Mutating a minibinder against PdeM

The target is the ligase-associated DNA damage response endonuclease PdeM, from Bacteroidota.

Target sequence: MTIITKDITVRHTIFTLTNQRALYWKEHETLVVSDLHIGKTAHFRKAGIAIPSAVLDSDLHRLQTLIDHFVVRHILIVGDLFHAENNTDIDQFQRFMQANSSVSFELIKGNHDRFKDAFYQTMNIAVFKTHKDIDEVRFVHDEQHCDADMFCISGHTHPGVTIKGRGKVFIKLPCFEVSEQRLILPAFSEFTGLNTKRTVDYAVCYGFTAKSLFAL

Starting minibinder sequence: QYINLEEPAILSDLFIIYLYDKYPEYRTKMSPEDIKKAFATFSKDERDGLLNLIQNDPDFDEYVEALEALQ

Computed backbone of the complex, before any changes:
Amino acid sequence: MTIITKDITVRHTIFTLTNQRALYWKEHETLVVSDLHIGKTAHFRKAGIAIPSAVLDSDLHRLQTLIDHFVVRHILIVGDLFHAENNTDIDQFQRFMQANSSVSFELIKGNHDRFKDAFYQTMNIAVFKTHKDIDEVRFVHDEQHCDADMFCISGHTHPGVTIKGRGKVFIKLPCFEVSEQRLILPAFSEFTGLNTKRTVDYAVCYGFTAKSLFAL
Amino acid sequence: QYINLEEPAILSDLFIIYLYDKYPEYRTKMSPEDIKKAFATFSKDERDGLLNLIQNDPDFDEYVEALEALQ
């Protein structure tokens, strides 16, 4: 697995984009991810298909590699950490956090993060109901909690771009959608659909693959 | 000619190819018909996630080639 990066400057802040569906903010030693959707694949297990274990293992391996690659003191999860009806994948994530006990985990709640606050507290996850502000940057799950006076980093929409694949197919790649006011994170989980409609027509989309990262 | 990988019938065939290659035990556990029945219960969001998983696989081009051979 190769981590490819690109630094961008927005207003006065430098963010590091990665090809691993994560943003790193060096100044605050913070790794920012969105839409982990832990437990989303439970339906496949009920249908007799064991793919879910490989998906979560792969996603957590990528997250671990990012932790080992950067100086990570904080992981900020910009919503949709858990899917509504999962318990065994939650145990696996808890073990992952315990293995990384020097890292603080923070969650800005998304649409599927519906456990009581006591549950998150037991897991040592600091919870924010609508947003967290760091310097002049507001982190939200959904754009409805953005502040027009602040640069806003959000998730939720799972941005992507369409490219021509080999042969007779089109494929979708994840991307960061960046404008003067906003950065939209790709979904961290590789088990997600992608939205190829840009939120703002003039936004730059930074698409990526396992081996490249490029602006569109 | 484009193959629309989002079309459910096409994606279910791609999924069978993927599943049998990555998890060979399914060749005896679930027939193609069984897999298609399971696939029919998936939502669009679940199908989209499945397609993204398959297209990120290192062997994706081989799966597309196998899919084309089913024509």

All structures and binding effects here are computed predictions, not measurements.

1. What happens when p.Leu5Asp and p.Asn56Trp enter the starting design, where the binder's loop residue Leu5 rests on target Val169 and its Asn56, in helix 4, grazes target Arg21 and Glu190? The mutant is predicted to bind much more weakly. It has no reliable pose, so the cause is uncertain, although a charge beside a hydrophobic valine is plausibly costly. The starting design remains the template, the best design so far, on which each mutant is built and judged.

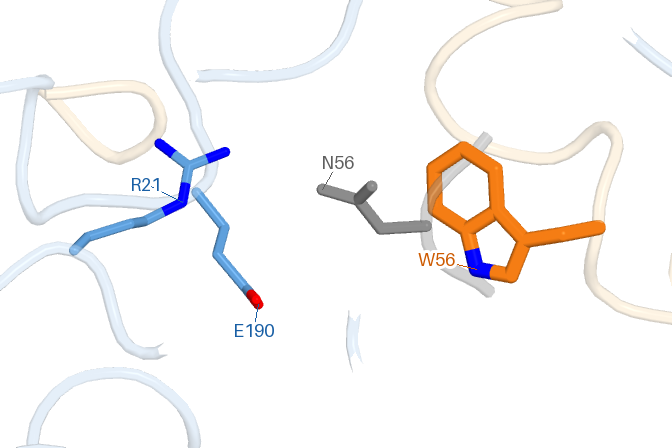
The p.Asn56Trp site near target Arg21 and Glu190, with the mutant overlaid on the earlier pose, the old side chain gray, the new one orange and target residues blue. The close-ups each come from a single predicted structure, whose polar contacts are dashed; a bond that most other predictions lack is treated as absent in the text.

2. In binder helix 4, Gly49 only brushes target residues Glu190 to Gly193, while Gln55 lies against target Ile171 and hydrogen-bonds to the Lys172 backbone. How do p.Gly49Ser and p.Gln55Val fare together? Computed binding goes up, and this mutant becomes the template. Ser49 hydrogen-bonds to target Lys40 and the Gly193 backbone and fits against Phe191 and Thr192. Val55 keeps the Ile171 contact without the hydrogen bond. Serine's small hydroxyl group may fill an unused polar site, but neither mutation is tested alone.

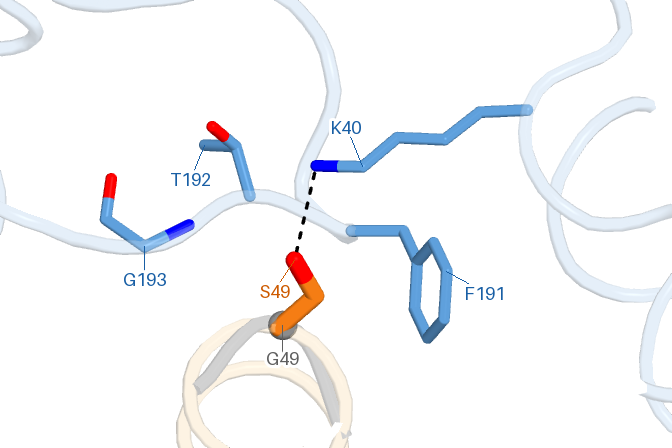
The p.Gly49Ser site with target Lys40, Phe191, Thr192 and Gly193.

3. Binder Asp45, in the same helix, forms a salt bridge with target Lys40. What does p.Asp45Arg do? It lowers computed binding, so the template stands. Arg45 merely skims target His112, the salt bridge is gone, and binder Ser49 loses its bond to the target's Gly193 backbone. The positive lysine probably favors a negative partner here.

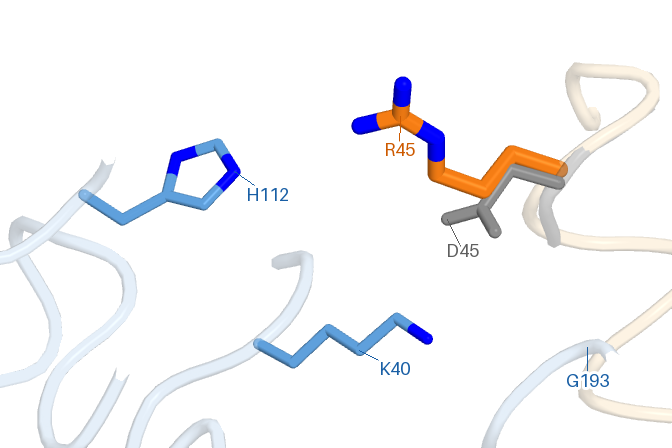
The p.Asp45Arg site with target Lys40, His112 and Gly193.

4. Ile3, in the binder's opening loop, makes a backbone-to-backbone hydrogen bond with target Lys168. Does changing its side chain through p.Ile3Ser matter? Computed binding goes down sharply, and Ile3 stays. Ser3 has no lasting contact, binder Tyr2 leaves target Lys164 and Phe170, and binder Glu68 loses its bond to the Lys168 backbone. A hydrophobic side chain may help hold this loop where its backbone can pair with the target.

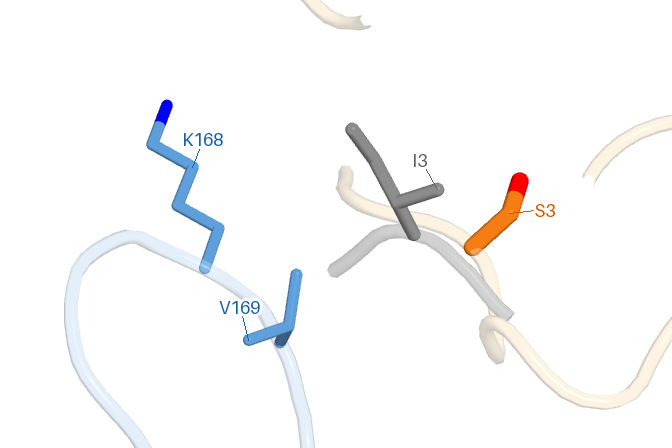
The p.Ile3Ser site with target Lys168 and Val169.

5. Binder Val55 sits against target Ile171. What comes of enlarging it with p.Val55Trp? This mutant is predicted to bind more weakly and is set aside. Trp55 touches target Ile171 and Lys172, and contacts appear elsewhere, but binder Ser49 loses its bond to the target's Gly193 backbone. The bulky ring may shift helix 4, a reminder that added contacts need not improve the overall fit.

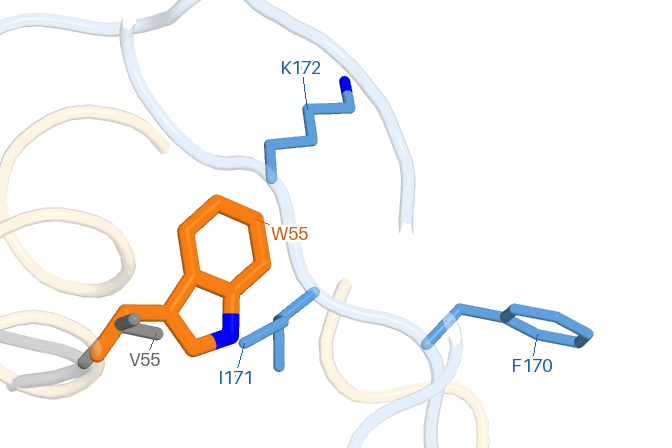
The p.Val55Trp site with target Phe170, Ile171 and Lys172.

6. The binder's loop residue Tyr23 leans on target Ile51, and its Phe60, in helix 5, on target Ile171. What if p.Tyr23Val and p.Phe60Val replace both rings? Computed binding falls, leaving the template unchanged. Val23 still reaches Ile51, but Val60 makes no stable contact, and packing rearranges around target Ile49 and Ile51. Valine may be too short at position 60, though the two effects cannot be separated.

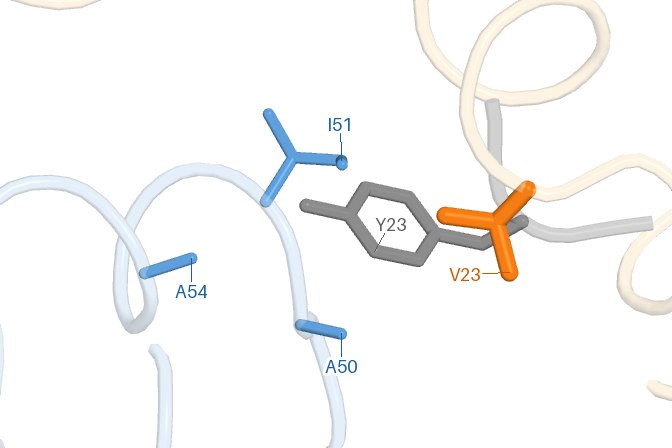
The p.Tyr23Val site with target Ala50, Ile51 and Ala54.

7. How does the binder respond to p.Leu19Ile and p.Asp45Pro, given that its Leu19, in helix 1, touches target Ile51 and its Asp45 pairs with target Lys40? It is predicted to bind more weakly, and neither mutation is kept. Ile19 contacts target Ile49 and Ile51, whereas Pro45 has no steady partner and binder Ser49 loses its bond to target Gly193. The missing salt bridge, or proline's constraint on the helix, could outweigh any benefit at position 19.

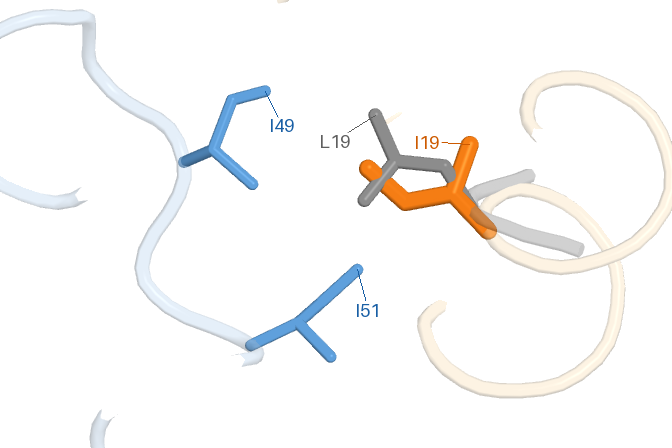
The p.Leu19Ile site with target Ile49 and Ile51.

8. In binder helix 4, Glu46 hydrogen-bonds to target His43 and lies against it and Phe44, while Asp48 hardly reaches target Thr192 and Gly193. What follows from p.Glu46Ile and p.Asp48Glu? The mutant is predicted to bind more tightly and takes over as the template. Ile46 nestles against target Lys40, Phe44 and Phe191, while Glu48 stays peripheral. Those rings and lysine's hydrocarbon stem probably suit a hydrophobic partner, although a contribution from Glu48 cannot be excluded.

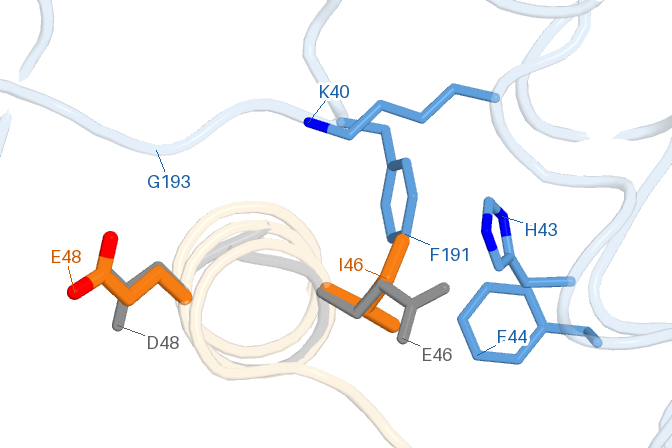
The p.Glu46Ile and p.Asp48Glu sites with target Lys40, His43, Phe44, Phe191 and Gly193.

9. Binder Ile3 pairs with the backbone of target Lys168, and binder Asp45 with the charge of target Lys40. Where do p.Ile3Glu and p.Asp45Tyr lead? Computed binding drops steeply, and the template is retained. The model finds no dependable pose from which to read new contacts. Losing the loop's hydrophobic residue and the salt bridge together is a plausible cause, given the earlier single mutations at these positions.

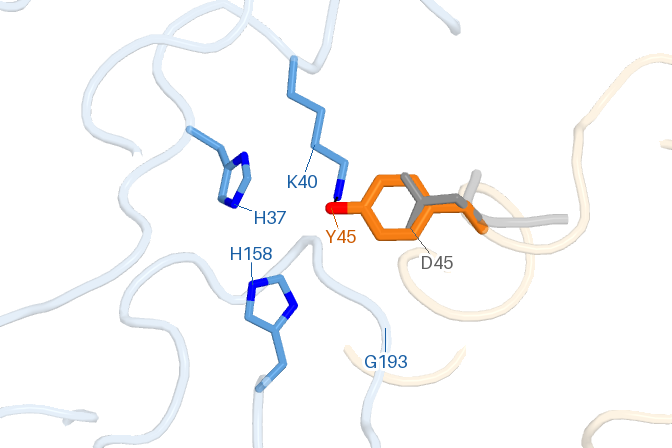
The p.Asp45Tyr site with target His37, Lys40, His158 and Gly193.

10. Asn52, in binder helix 4, hydrogen-bonds to the backbone of target Thr192 and touches Leu194. What does one extra methylene, from p.Asn52Gln, change? Computed binding goes up, and Gln52 joins the template. It bonds to the backbone of target Lys172 while resting on Thr192 and Leu194, and binder Leu19 gains contact with target Ile49. The longer side chain seems to let the amide reach a different partner while its stem packs along the target.

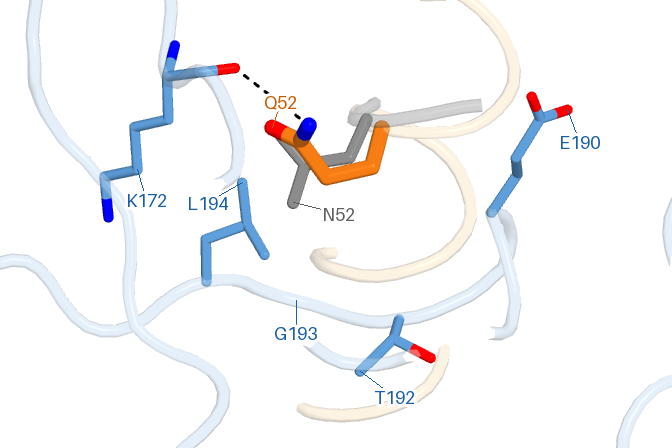
The p.Asn52Gln site with target Lys172, Glu190, Thr192, Gly193 and Leu194.

11. With binder Ile3 bonded to the backbone of target Lys168 and binder Tyr23 now against target Pro52, how do p.Ile3Trp and p.Tyr23Met perform? Weaker binding is predicted, so both are dropped. Trp3 keeps the backbone bond and adds contact with target Val169, but Met23 only grazes target Ala50 and Ile51. Binder Glu68 also loses its bond to the Lys168 backbone. Either that loss or the thinner packing at position 23 could be responsible.

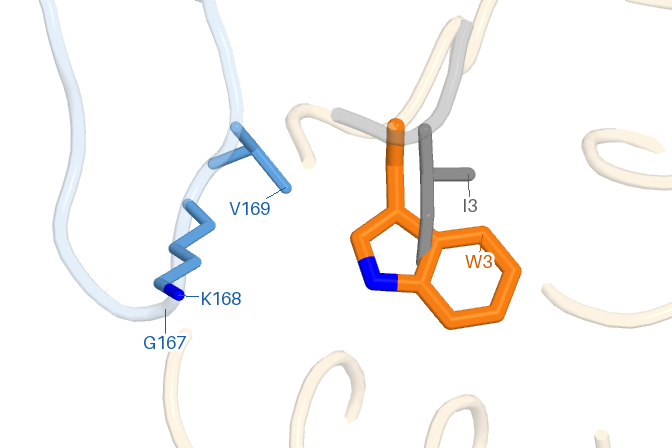
The p.Ile3Trp site with target Gly167, Lys168 and Val169.

12. Thr41, in binder helix 3, lightly touches target Ala47. What is the effect of p.Thr41Ile? Computed binding is essentially unchanged, and the template keeps threonine. Ile41 makes no persistent contact, suggesting that this position contributes little in the current design.

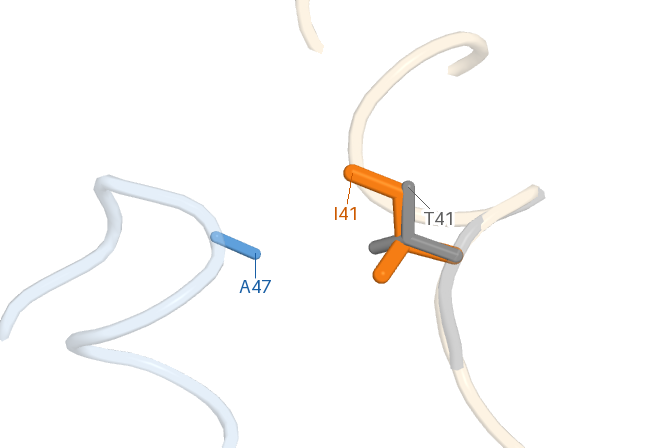
The p.Thr41Ile site with target Ala47.

13. Binder Gln52 bonds to the backbone of target Lys172 and lies along Thr192 and Leu194. How does p.Gln52Leu compare? The mutant is predicted to bind far more weakly and is discarded. No trustworthy pose emerges. Asparagine and glutamine both hydrogen-bond to the target's backbone from here, which leucine's side chain cannot do, so the missing amide is a likely explanation.

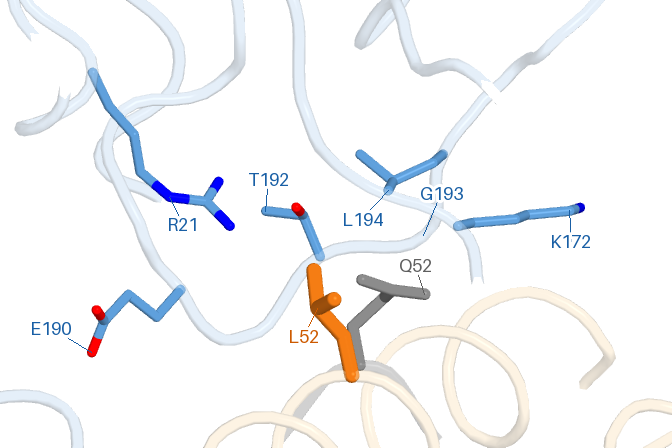
The p.Gln52Leu site with target Arg21, Lys172, Glu190, Thr192, Gly193 and Leu194.

14. Binder Ser49 hydrogen-bonds to target Lys40 and touches Phe191 and Thr192, while its neighbor Leu50 skims target Phe44 and Phe191. What do p.Ser49Arg and p.Leu50Pro bring? A large fall in computed binding follows, and the template holds. Both new residues contact the target, and Arg49 bonds to the backbones of Lys40 and Thr192. However, its positive charge sits close to Lys40, which loses its salt bridge with binder Asp45 and its contact with binder Ile46. Charge repulsion and a proline within the helix may both contribute.

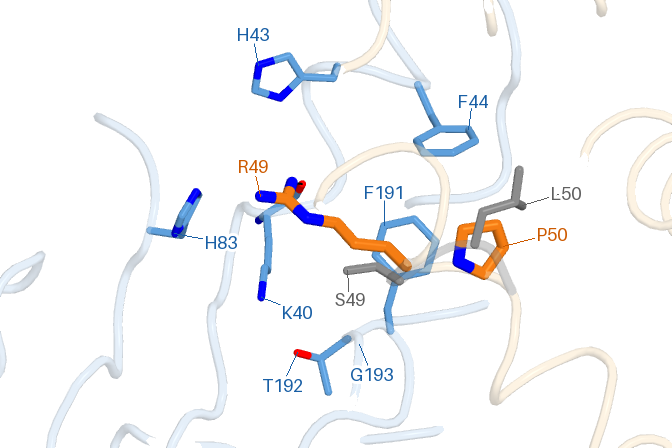
The p.Ser49Arg and p.Leu50Pro sites with target Lys40, His43, Phe44, His83, Phe191, Thr192 and Gly193.

15. What about p.Ser49Thr, which adds a methyl group where the binder's serine meets target Lys40, Phe191 and Thr192? This mutant is predicted to bind much more weakly, so serine stays. Thr49 preserves the hydrogen bond to Lys40, but binder Ile46 loses contact with Lys40 and Phe191, and binder Leu53 with target Val55. The site appears too tight to take a branched side chain without disturbing nearby packing.

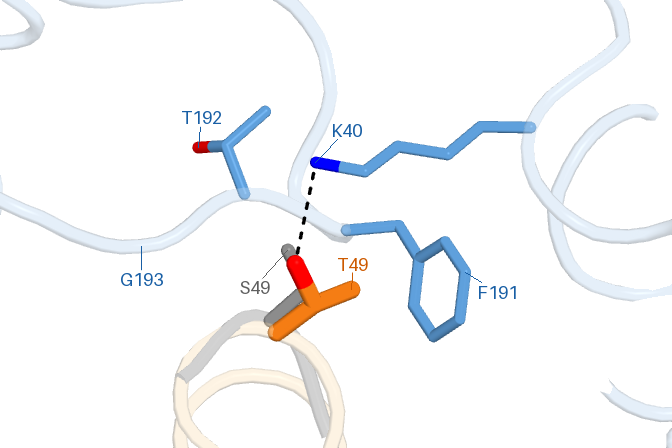
The p.Ser49Thr site with target Lys40, Phe191, Thr192 and Gly193.

16. Binder Tyr2 lies across target Lys164, Lys168, Val169 and Phe170, beside the backbone bond from binder Ile3 to Lys168. What results from p.Tyr2Trp with p.Ile3Trp? Computed binding goes down, and neither is adopted. The pair preserve those contacts and Trp3 adds target Val169, but binder Glu68 loses its bond to the Lys168 backbone. Both mutants carrying Trp3 share this loss, hinting that its bulk interferes, though it is never tested alone.

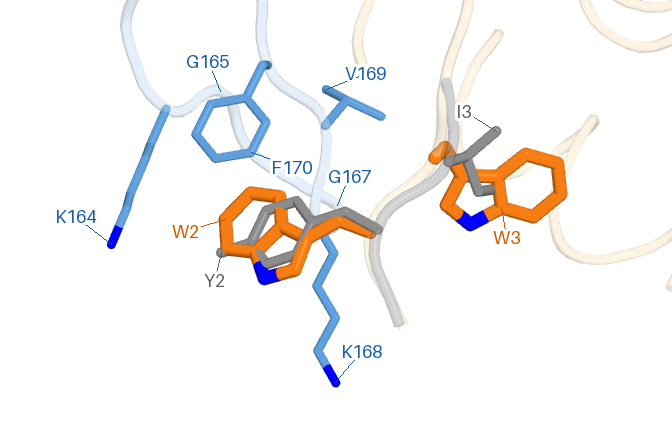
The p.Tyr2Trp and p.Ile3Trp sites with target Lys164, Gly165, Gly167, Lys168, Val169 and Phe170.

The best design overall is mutant 10, which carries p.Glu46Ile, p.Asp48Glu, p.Gly49Ser, p.Asn52Gln and p.Gln55Val. It is predicted to bind far more tightly than the starting design, with a confidently modelled interface.

Final sequence: QYINLEEPAILSDLFIIYLYDKYPEYRTKMSPEDIKKAFATFSKDIRESLLQLIVNDPDFDEYVEALEALQ

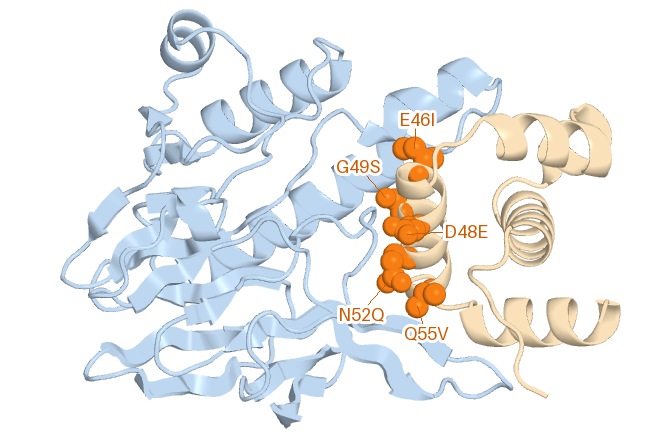
The whole final complex, with the target pale blue, the binder pale orange and side chains that differ from the start as orange spheres.

The predictions favor a binder whose helix 4 closely matches the surface around target Lys40 and Phe191. That means a negative Asp45 to pair with the lysine, a hydrophobic Ile46 against target Phe44 and Phe191, and a small, hydrogen-bonding Ser49. Further along, they favor the long amide of Gln52 for the target's Lys172 backbone and a compact Val55 against target Ile171. The gains with Ile46, Ser49 and Val55 come from paired mutations, so their individual shares are uncertain.

Around this helix, the favored binder keeps Tyr2, Ile3 and Leu5 along target Lys168 to Phe170, with its Glu68 bonded to the Lys168 backbone. It also keeps Phe60 on target Ile171, and hydrophobic or aromatic side chains at positions 15, 19 and 23 over target Ile49, Ile51 and Pro52. The predictions argue against positive charge near target Lys40, branching or bulk at binder position 49, loss of the amide at 52, a large ring at 55 and a polar residue at 3. Less certainly, they also disfavor tryptophan at 3 and proline in helix 4.